Side-chain replacements in an antibody against a Marinomonas YqcC-like protein

The target is a YqcC-like domain-containing protein from Marinomonas, or one domain of it: MNTAYPMHSRLAELLINVEMVMREGGLWECEPPSEQAMQSNVPFCVDTMSFAQWLRYIMVEKFKVLIEHGAPLPKQCHVSPMAVEAFKEMDPTVLKNLVKRLDKIDQHLSSQTLSDNSVS

The starting binder is an antibody Fv, made of heavy-chain and light-chain variable domains: VH: QVQLVQSGAEVKKPGASVKVSCKASGYTFLVYDIHWVRQAPGQGLEWMGYIRPRTGVSKYAQNFQDRVTMTRDTSISTAYMELSRLRSDDTAVYYCARYLYFRYSPYGLDYWGQGTTVTVSS VL: DIVMSQSPSSLSASVGDRVTITCKSSQSLYNWLLNINELAWYQQKPGKSPKLLIYWASSRASGVPDRFSGSGSGTDFTLTISSLQPEDFATYYCQQQYAADTFGQGTKLEIK

Predicted structure:
Amino acid sequence: MNTAYPMHSRLAELLINVEMVMREGGLWECEPPSEQAMQSNVPFCVDTMSFAQWLRYIMVEKFKVLIEHGAPLPKQCHVSPMAVEAFKEMDPTVLKNLVKRLDKIDQHLSSQTLSDNSVS
Amino acid sequence: QVQLVQSGAEVKKPGASVKVSCKASGYTFLVYDIHWVRQAPGQGLEWMGYIRPRTGVSKYAQNFQDRVTMTRDTSISTAYMELSRLRSDDTAVYYCARYLYFRYSPYGLDYWGQGTTVTVSS
Amino acid sequence: DIVMSQSPSSLSASVGDRVTITCKSSQSLYNWLLNINELAWYQQKPGKSPKLLIYWASSRASGVPDRFSGSGSGTDFTLTISSLQPEDFATYYCQQQYAADTFGQGTKLEIK
């Protein structure tokens, strides 16, 4: 991916790890939401789709767009608390692995600095 | 039911450090971030930073970055804020607050501690 | 850093008045991932901790009377109290939560 954009390259790696954990946990194989469901105005589309659908078809896809275009990344991200609540009844091992990966995304985006001299 | 109880008032001299505690009860401590906000006498609210209890990761406001440390002890559901190299303009009430991250509830600082008065005087 | 500017800094009003407080940010607070504006409003009475009133620019927190409403998007936000009550005399703060959280300077609402 874009080696001139270290923050974007790291995010791309983290998204791959999220996909891997979701596949291992049986969460990746969810049906695409309808076009109407995709247009929800409620955070995380909690009124129209599952959190697994939101992760795969909304979050991952939106971040891929930012990475592809080298666009500015959000400076805060708080997705892992949602996973803790949304998946509280699932297998604890699967939940732990997914939350760990989402924590890394949250931390990566929320701790952004200009300490590397790359183009932002 | 949800409570954040802070440690008592402190009087410090310039150059010293202060460590304020914030004990959480009535909810799952690991699920919600703890933010620290201060308010100097007669002034507005000033955000200092937050800590995520599950990971121990924190983020600090830029003007506090070199003097503040936020920690927690998950075994007693307690967050801590330590401010070093105190000066007279650090005199303020220091609040901890729980940051609620959505779904069916407010997205913001929904429960606040009672505040801890820190006075820095020579 | 996102700078938050509130106006007015103080306001005198009578019980029953409609009151409007504005908050402007130095950059957009729209979170395109979540489709929300990351702006909250707080009320603080003397000697008390702040109380959350509004989140996501326009959603009322639990237990907040419906006379409080929030509106706006992007960089311009408004808190409205439709019919002022005696218990509403307080200082009001906006807060952005888009990047490194910051508060506005506050608006003190006093009884006329």

Residues are numbered sequentially along each chain, not by an antibody scheme. All structures and binding outcomes here come from computation, and none is a laboratory measurement.

The site has three parts. The light-chain CDR-L1 loop covers a largely hydrophobic target patch around Pro43, Phe44, Trp54, Met59 and Phe63. Light-chain CDR-L3 meets a target loop at Lys75 and Gln76. Heavy-chain CDR-H2 and CDR-H3 face target His78, Ser80 and Pro81, with CDR-H2 also reaching the acidic Asp103 and Asp106. Each variant is built on, and compared with, the best design so far, called the baseline.

If light-chain L34I/N35D is introduced, binding is predicted to weaken. Light-chain Leu34 rests against target Phe44 and Trp54, while its neighbour Asn35 only grazes target Ser40, Asn41 and Lys62. The variant has no reliable modelled placement, so its contacts are unknown. Isoleucine may fit the aromatic rings less well, or the new charge may be unwelcome, but the two cannot be separated.

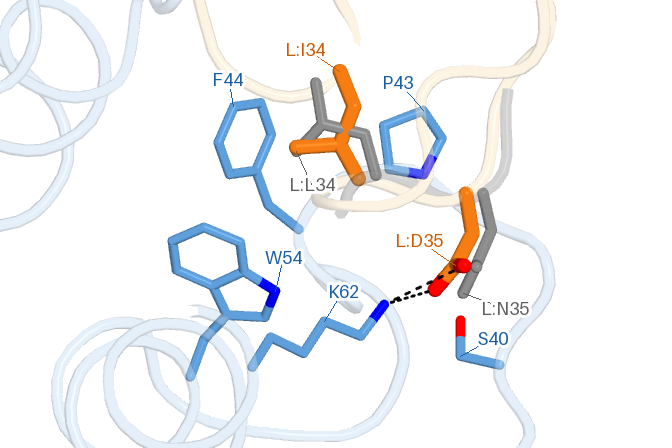
Light-chain L34I/N35D near target Pro43, Phe44, Trp54 and Lys62, with old side chains gray, new ones orange and target residues blue. Only one of the repeated predictions is pictured each time, with dashes for its possible hydrogen bonds; the text goes by what most predictions agree on, which may be fewer bonds.

If heavy-chain Y104G were made, predicted binding would probably stay about the same. Neither tyrosine nor glycine keeps a consistent contact with the target from this CDR-H3 position, which may be why losing a whole ring matters so little. The starting design remains the baseline.

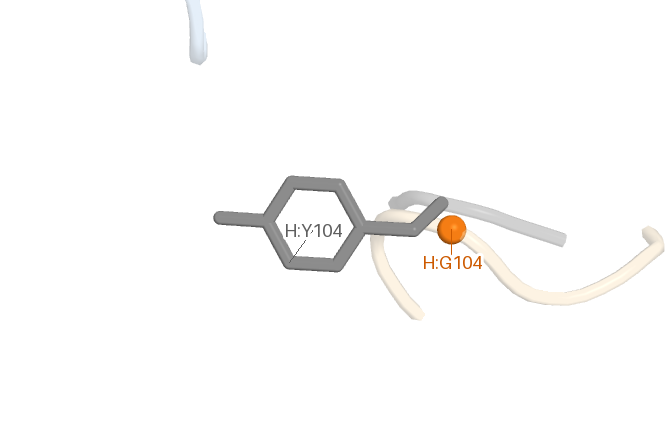
A close-up of heavy-chain Y104G.

The binder bearing light-chain Q97E/D101Y is predicted to stick far better than the baseline, and both CDR-L3 replacements are carried forward. Light-chain Glu97 keeps the backbone hydrogen bond that glutamine makes to target Gln76. Light-chain Asp101 also hydrogen-bonds to Gln76, whereas tyrosine lies against that residue and hydrogen-bonds to target His78. Engaging both loop residues plausibly explains the gain, although neither replacement is tried alone. Elsewhere, heavy-chain Arg52 gives up its salt bridge to target Asp103.

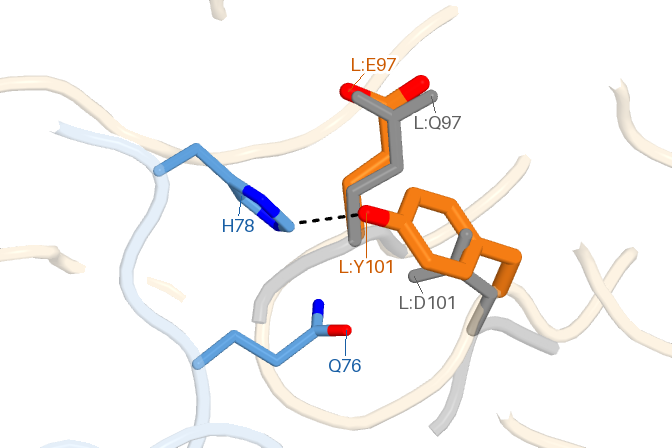
Light-chain Q97E/D101Y with target Gln76 and His78.

With light-chain I36E, the modelled complex is likely far looser than the baseline. This CDR-L1 isoleucine sits against target Pro43, and with glutamate no dependable binding arrangement emerges. A proline ring offers a carboxylate nothing in return for the water it must shed, so the position probably needs a nonpolar side chain.

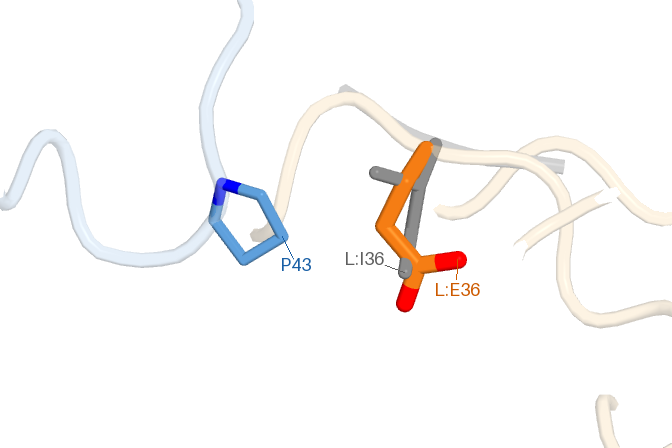
Light-chain I36E beside target Pro43.

Heavy-chain Y104G, now made on the baseline containing light-chain Q97E/D101Y, improves predicted binding and is kept. In this background the tyrosine leans on target Val46. Glycine only brushes target Phe44, Pro81, Met82 and Glu85, but heavy-chain Tyr50 gains a contact with target His78. Removing the ring may let the heavy chain settle more closely. The same replacement can thus be neutral in one background and useful in another.

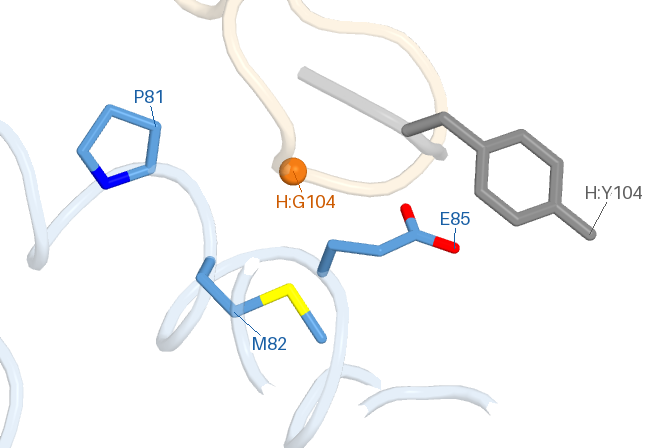
Heavy-chain Y104G with target Pro81, Met82 and Glu85.

Our calculations indicate that heavy-chain Y101D strongly disfavors complex formation. This CDR-H3 tyrosine spans target His78 and Pro81, while the short, charged aspartate reaches only His78. Heavy-chain Tyr50 and light-chain Leu34 and Asn35 each lose a contact too, and a new backbone hydrogen bond from light-chain Tyr98 to target Gln76 does not compensate. The broad ring seems to help seat both chains.

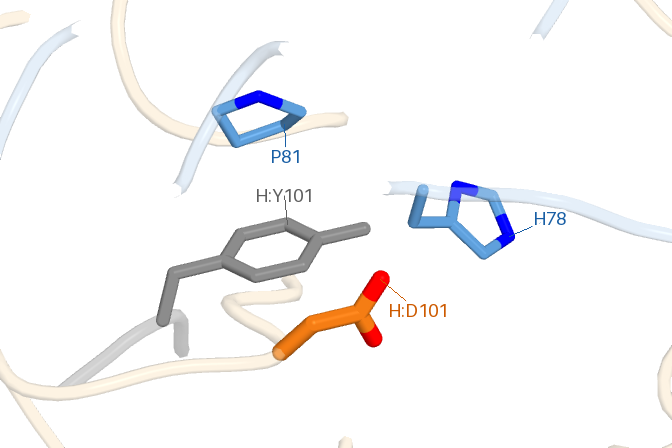
Heavy-chain Y101D with target His78 and Pro81.

If heavy-chain Y101D/R103L is introduced, binding is expected to weaken greatly. Heavy-chain Arg103 has only glancing contact with target Met82 and Glu85, and leucine there does not rescue the loss of the tyrosine over target His78 and Pro81. The variant cannot be placed with confidence, so leucine's own effect is unclear.

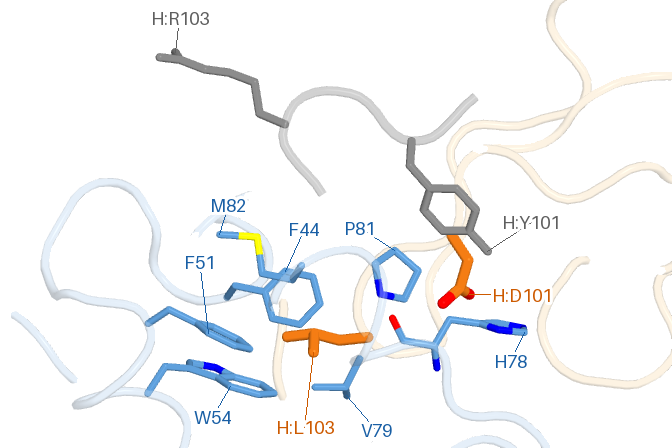
Heavy-chain Y101D/R103L among target residues including Phe44, His78, Pro81 and Met82.

If heavy-chain S105P were made, predicted binding would probably be severely compromised. The CDR-H3 serine merely skims target Pro43 and Phe44, and proline makes no lasting contact. Yet the binder shifts, parting heavy-chain Tyr50 from target His78 and breaking the hydrogen bond from heavy-chain Arg52 to target Ser80. Proline restricts the backbone, so the cost may lie in the shape of the loop.

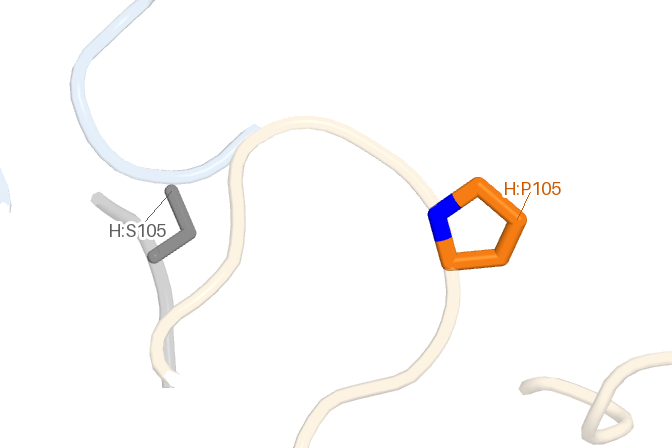
A close-up of heavy-chain S105P.

The binder bearing heavy-chain R103H and light-chain A100Q is predicted to stick less well than the baseline. Histidine, like arginine, hardly meets target Met82 and Glu85, and glutamine preserves alanine's backbone hydrogen bond to target Gln76. These local contacts do not explain the result, though heavy-chain Lys59 loses its own hydrogen bond to Gln76, which may contribute.

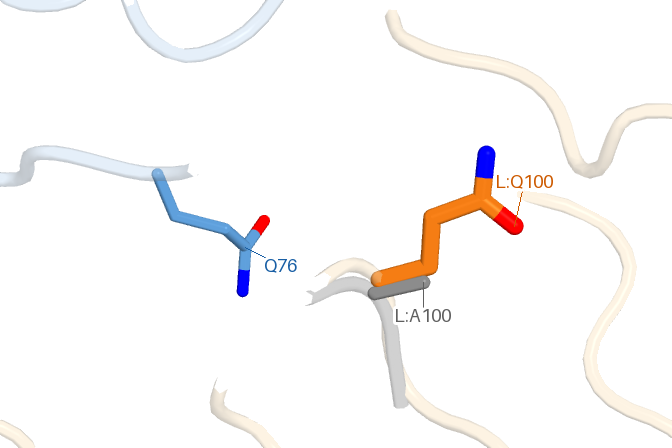
Light-chain A100Q beside target Gln76.

For heavy-chain S58R with light-chain Y101N, the prediction is a much looser complex. The CDR-H2 serine lightly touches target Leu114, and arginine finds no steady partner. Asparagine loses the tyrosine's hydrogen bond to target His78 and scarcely reaches Gln76. Heavy-chain Tyr50 and Lys59 and light-chain Leu34 also shed contacts. The missing ring is a plausible cause, but the arginine may share the blame.

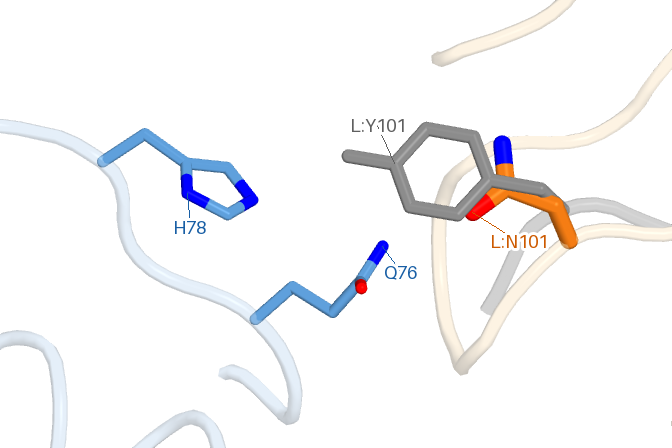
Light-chain Y101N with target Gln76 and His78.

Heavy-chain R54K sharply weakens predicted binding. This CDR-H2 arginine hydrogen-bonds to target Ser80 and forms a salt bridge with target Asp103, while the lysine variant yields no trustworthy pose. Since the charge is preserved, what probably matters is arginine's longer reach and its flat guanidinium group, which can serve two partners at once.

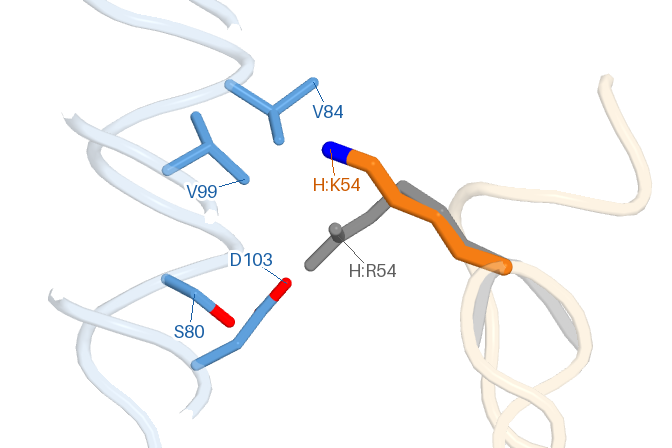
Heavy-chain R54K with target Ser80, Val84, Val99 and Asp103.

Our calculations indicate that heavy-chain R52L disfavors complex formation. Here arginine hydrogen-bonds to target His78 and Ser80, lies against Pro81 and pairs with Asp106. Leucine, shorter and nonpolar, sustains none of this, and heavy-chain Tyr50 also comes away from target His78. This polar corner appears to suit a long, charged hydrogen-bond donor.

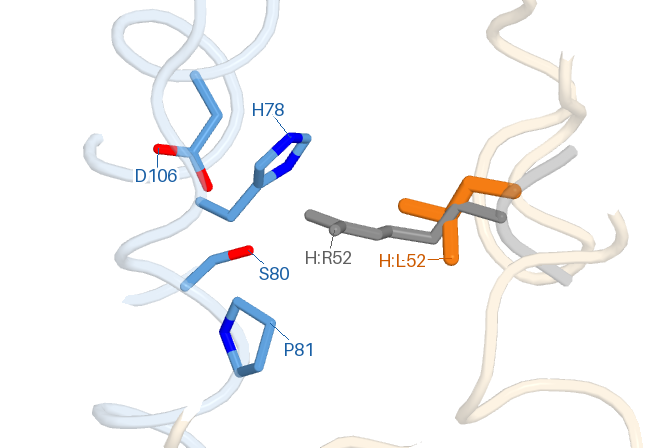
Heavy-chain R52L with target His78, Ser80, Pro81 and Asp106.

If heavy-chain Y101R/R103P is introduced, binding is predicted to weaken. The new arginine touches and hydrogen-bonds to target His78 but leaves Pro81, while the proline nestles against target Val46 and Met82. The binder moves, giving heavy-chain Phe102 and light-chain Tyr98 new contacts. In exchange, heavy-chain Tyr50, Arg52 and Lys59 lose links to target His78, Ser80 and Gln76, respectively. The new contacts seem to be worth less than those they displace.

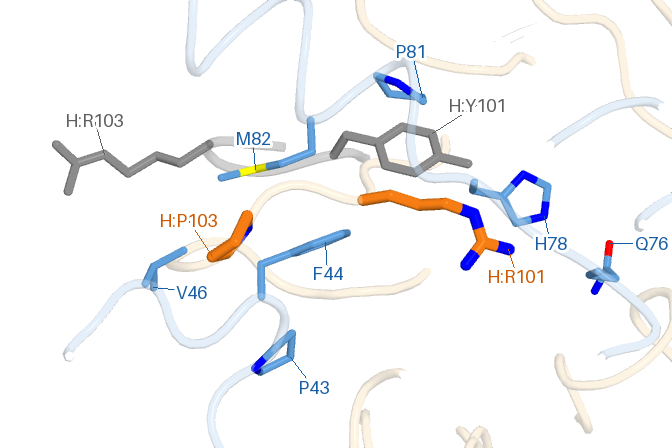
Heavy-chain Y101R/R103P among target residues including Val46, His78, Pro81 and Met82.

If heavy-chain T55Y were made, modelled binding would probably suffer badly. The CDR-H2 threonine is only just in contact with target Asp103, and tyrosine presses against it more fully. But the binder is displaced: heavy-chain Arg52 loses its hydrogen bond to target Ser80 and its packing with Pro81, and heavy-chain Tyr50 leaves target His78. The ring is probably too bulky for the baseline arrangement.

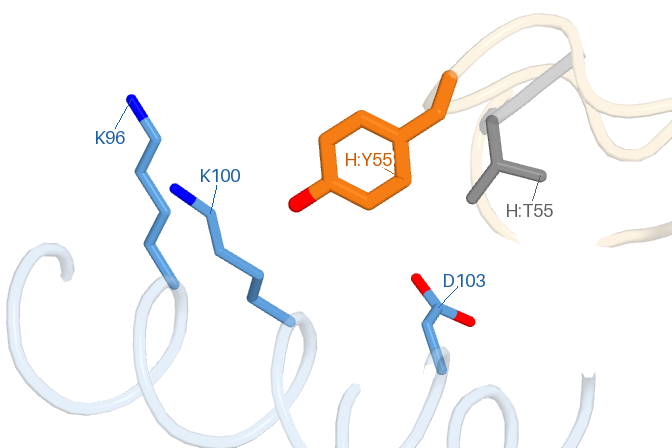
Heavy-chain T55Y with target Lys96, Lys100 and Asp103.

The binder bearing heavy-chain S58M/Y101I is computed to stick far worse than the baseline. Methionine forfeits serine's faint contact with target Leu114, while isoleucine still meets target His78 and Pro81. Light-chain Tyr101 gains a hydrogen bond to target Gln76, but heavy-chain Tyr50, Arg52 and Lys59 each lose an interaction. A branched side chain may support this network less well than a flat ring, although the methionine could also be responsible.

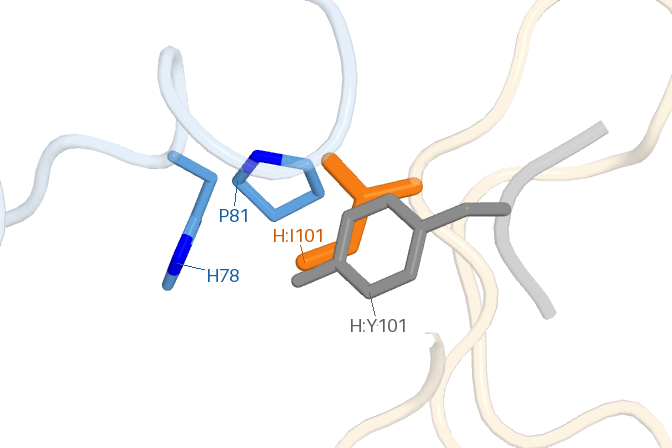
Heavy-chain Y101I with target His78 and Pro81.

With light-chain Y101H, the predicted complex is likely looser than the baseline. Histidine hydrogen-bonds to target Gln76 but lacks tyrosine's packing there and its bond to target His78, and light-chain Leu34 slips off target Pro43. This single replacement suggests that a smaller ring is not enough, and that tyrosine's length and hydroxyl matter.

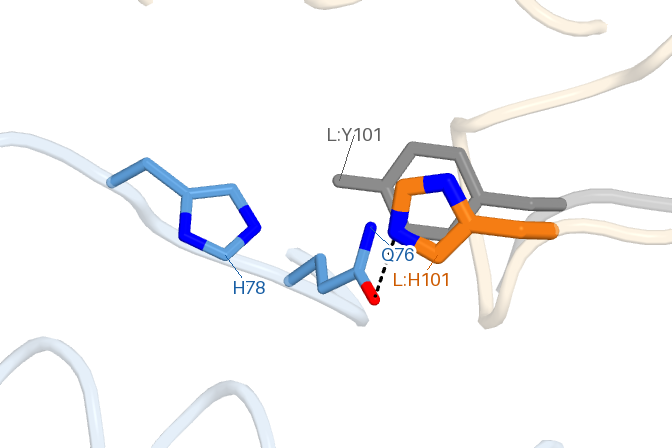
Light-chain Y101H with target Gln76 and His78.

The best design overall carries light-chain Q97E/D101Y and heavy-chain Y104G. It is predicted to bind far better than the start, with a confidently modelled interface.

Its sequence is: VH: QVQLVQSGAEVKKPGASVKVSCKASGYTFLVYDIHWVRQAPGQGLEWMGYIRPRTGVSKYAQNFQDRVTMTRDTSISTAYMELSRLRSDDTAVYYCARYLYFRGSPYGLDYWGQGTTVTVSS VL: DIVMSQSPSSLSASVGDRVTITCKSSQSLYNWLLNINELAWYQQKPGKSPKLLIYWASSRASGVPDRFSGSGSGTDFTLTISSLQPEDFATYYCQQEYAAYTFGQGTKLEIK

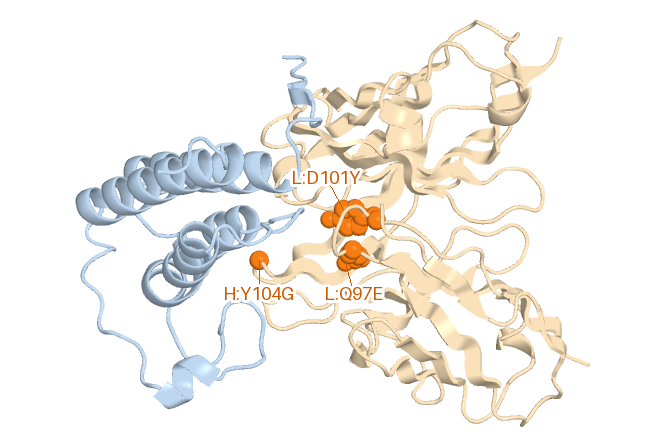
The whole final complex, with the target pale blue, the binder pale orange and the side chains that differ from the start shown as orange spheres.

Against this target, the predictions favor surrounding His78 with tyrosines. Heavy-chain Tyr50 lies against it, heavy-chain Tyr101 covers it along with target Pro81, and light-chain Tyr101 hydrogen-bonds to it while resting on target Gln76. The CDR-L3 backbone and heavy-chain Lys59 add hydrogen bonds to Gln76. Next to this cluster, the predictions favor arginines at heavy-chain positions 52 and 54, linking target Ser80 to Asp106 and Asp103, and even lysine is a poor substitute at 54.

On the hydrophobic patch, the favored design keeps light-chain Trp32, Leu33, Leu34, Ile36 and Trp56, and in CDR-H3 it prefers glycine at heavy-chain position 104 once the CDR-L3 replacements are present. The predictions argue against negative charge beside target Pro43 or at heavy-chain position 101, proline at heavy-chain position 105, and a bulky ring at heavy-chain position 55. They also favor preserving the network around target Gln76, His78 and Ser80 over gaining new contacts at its expense.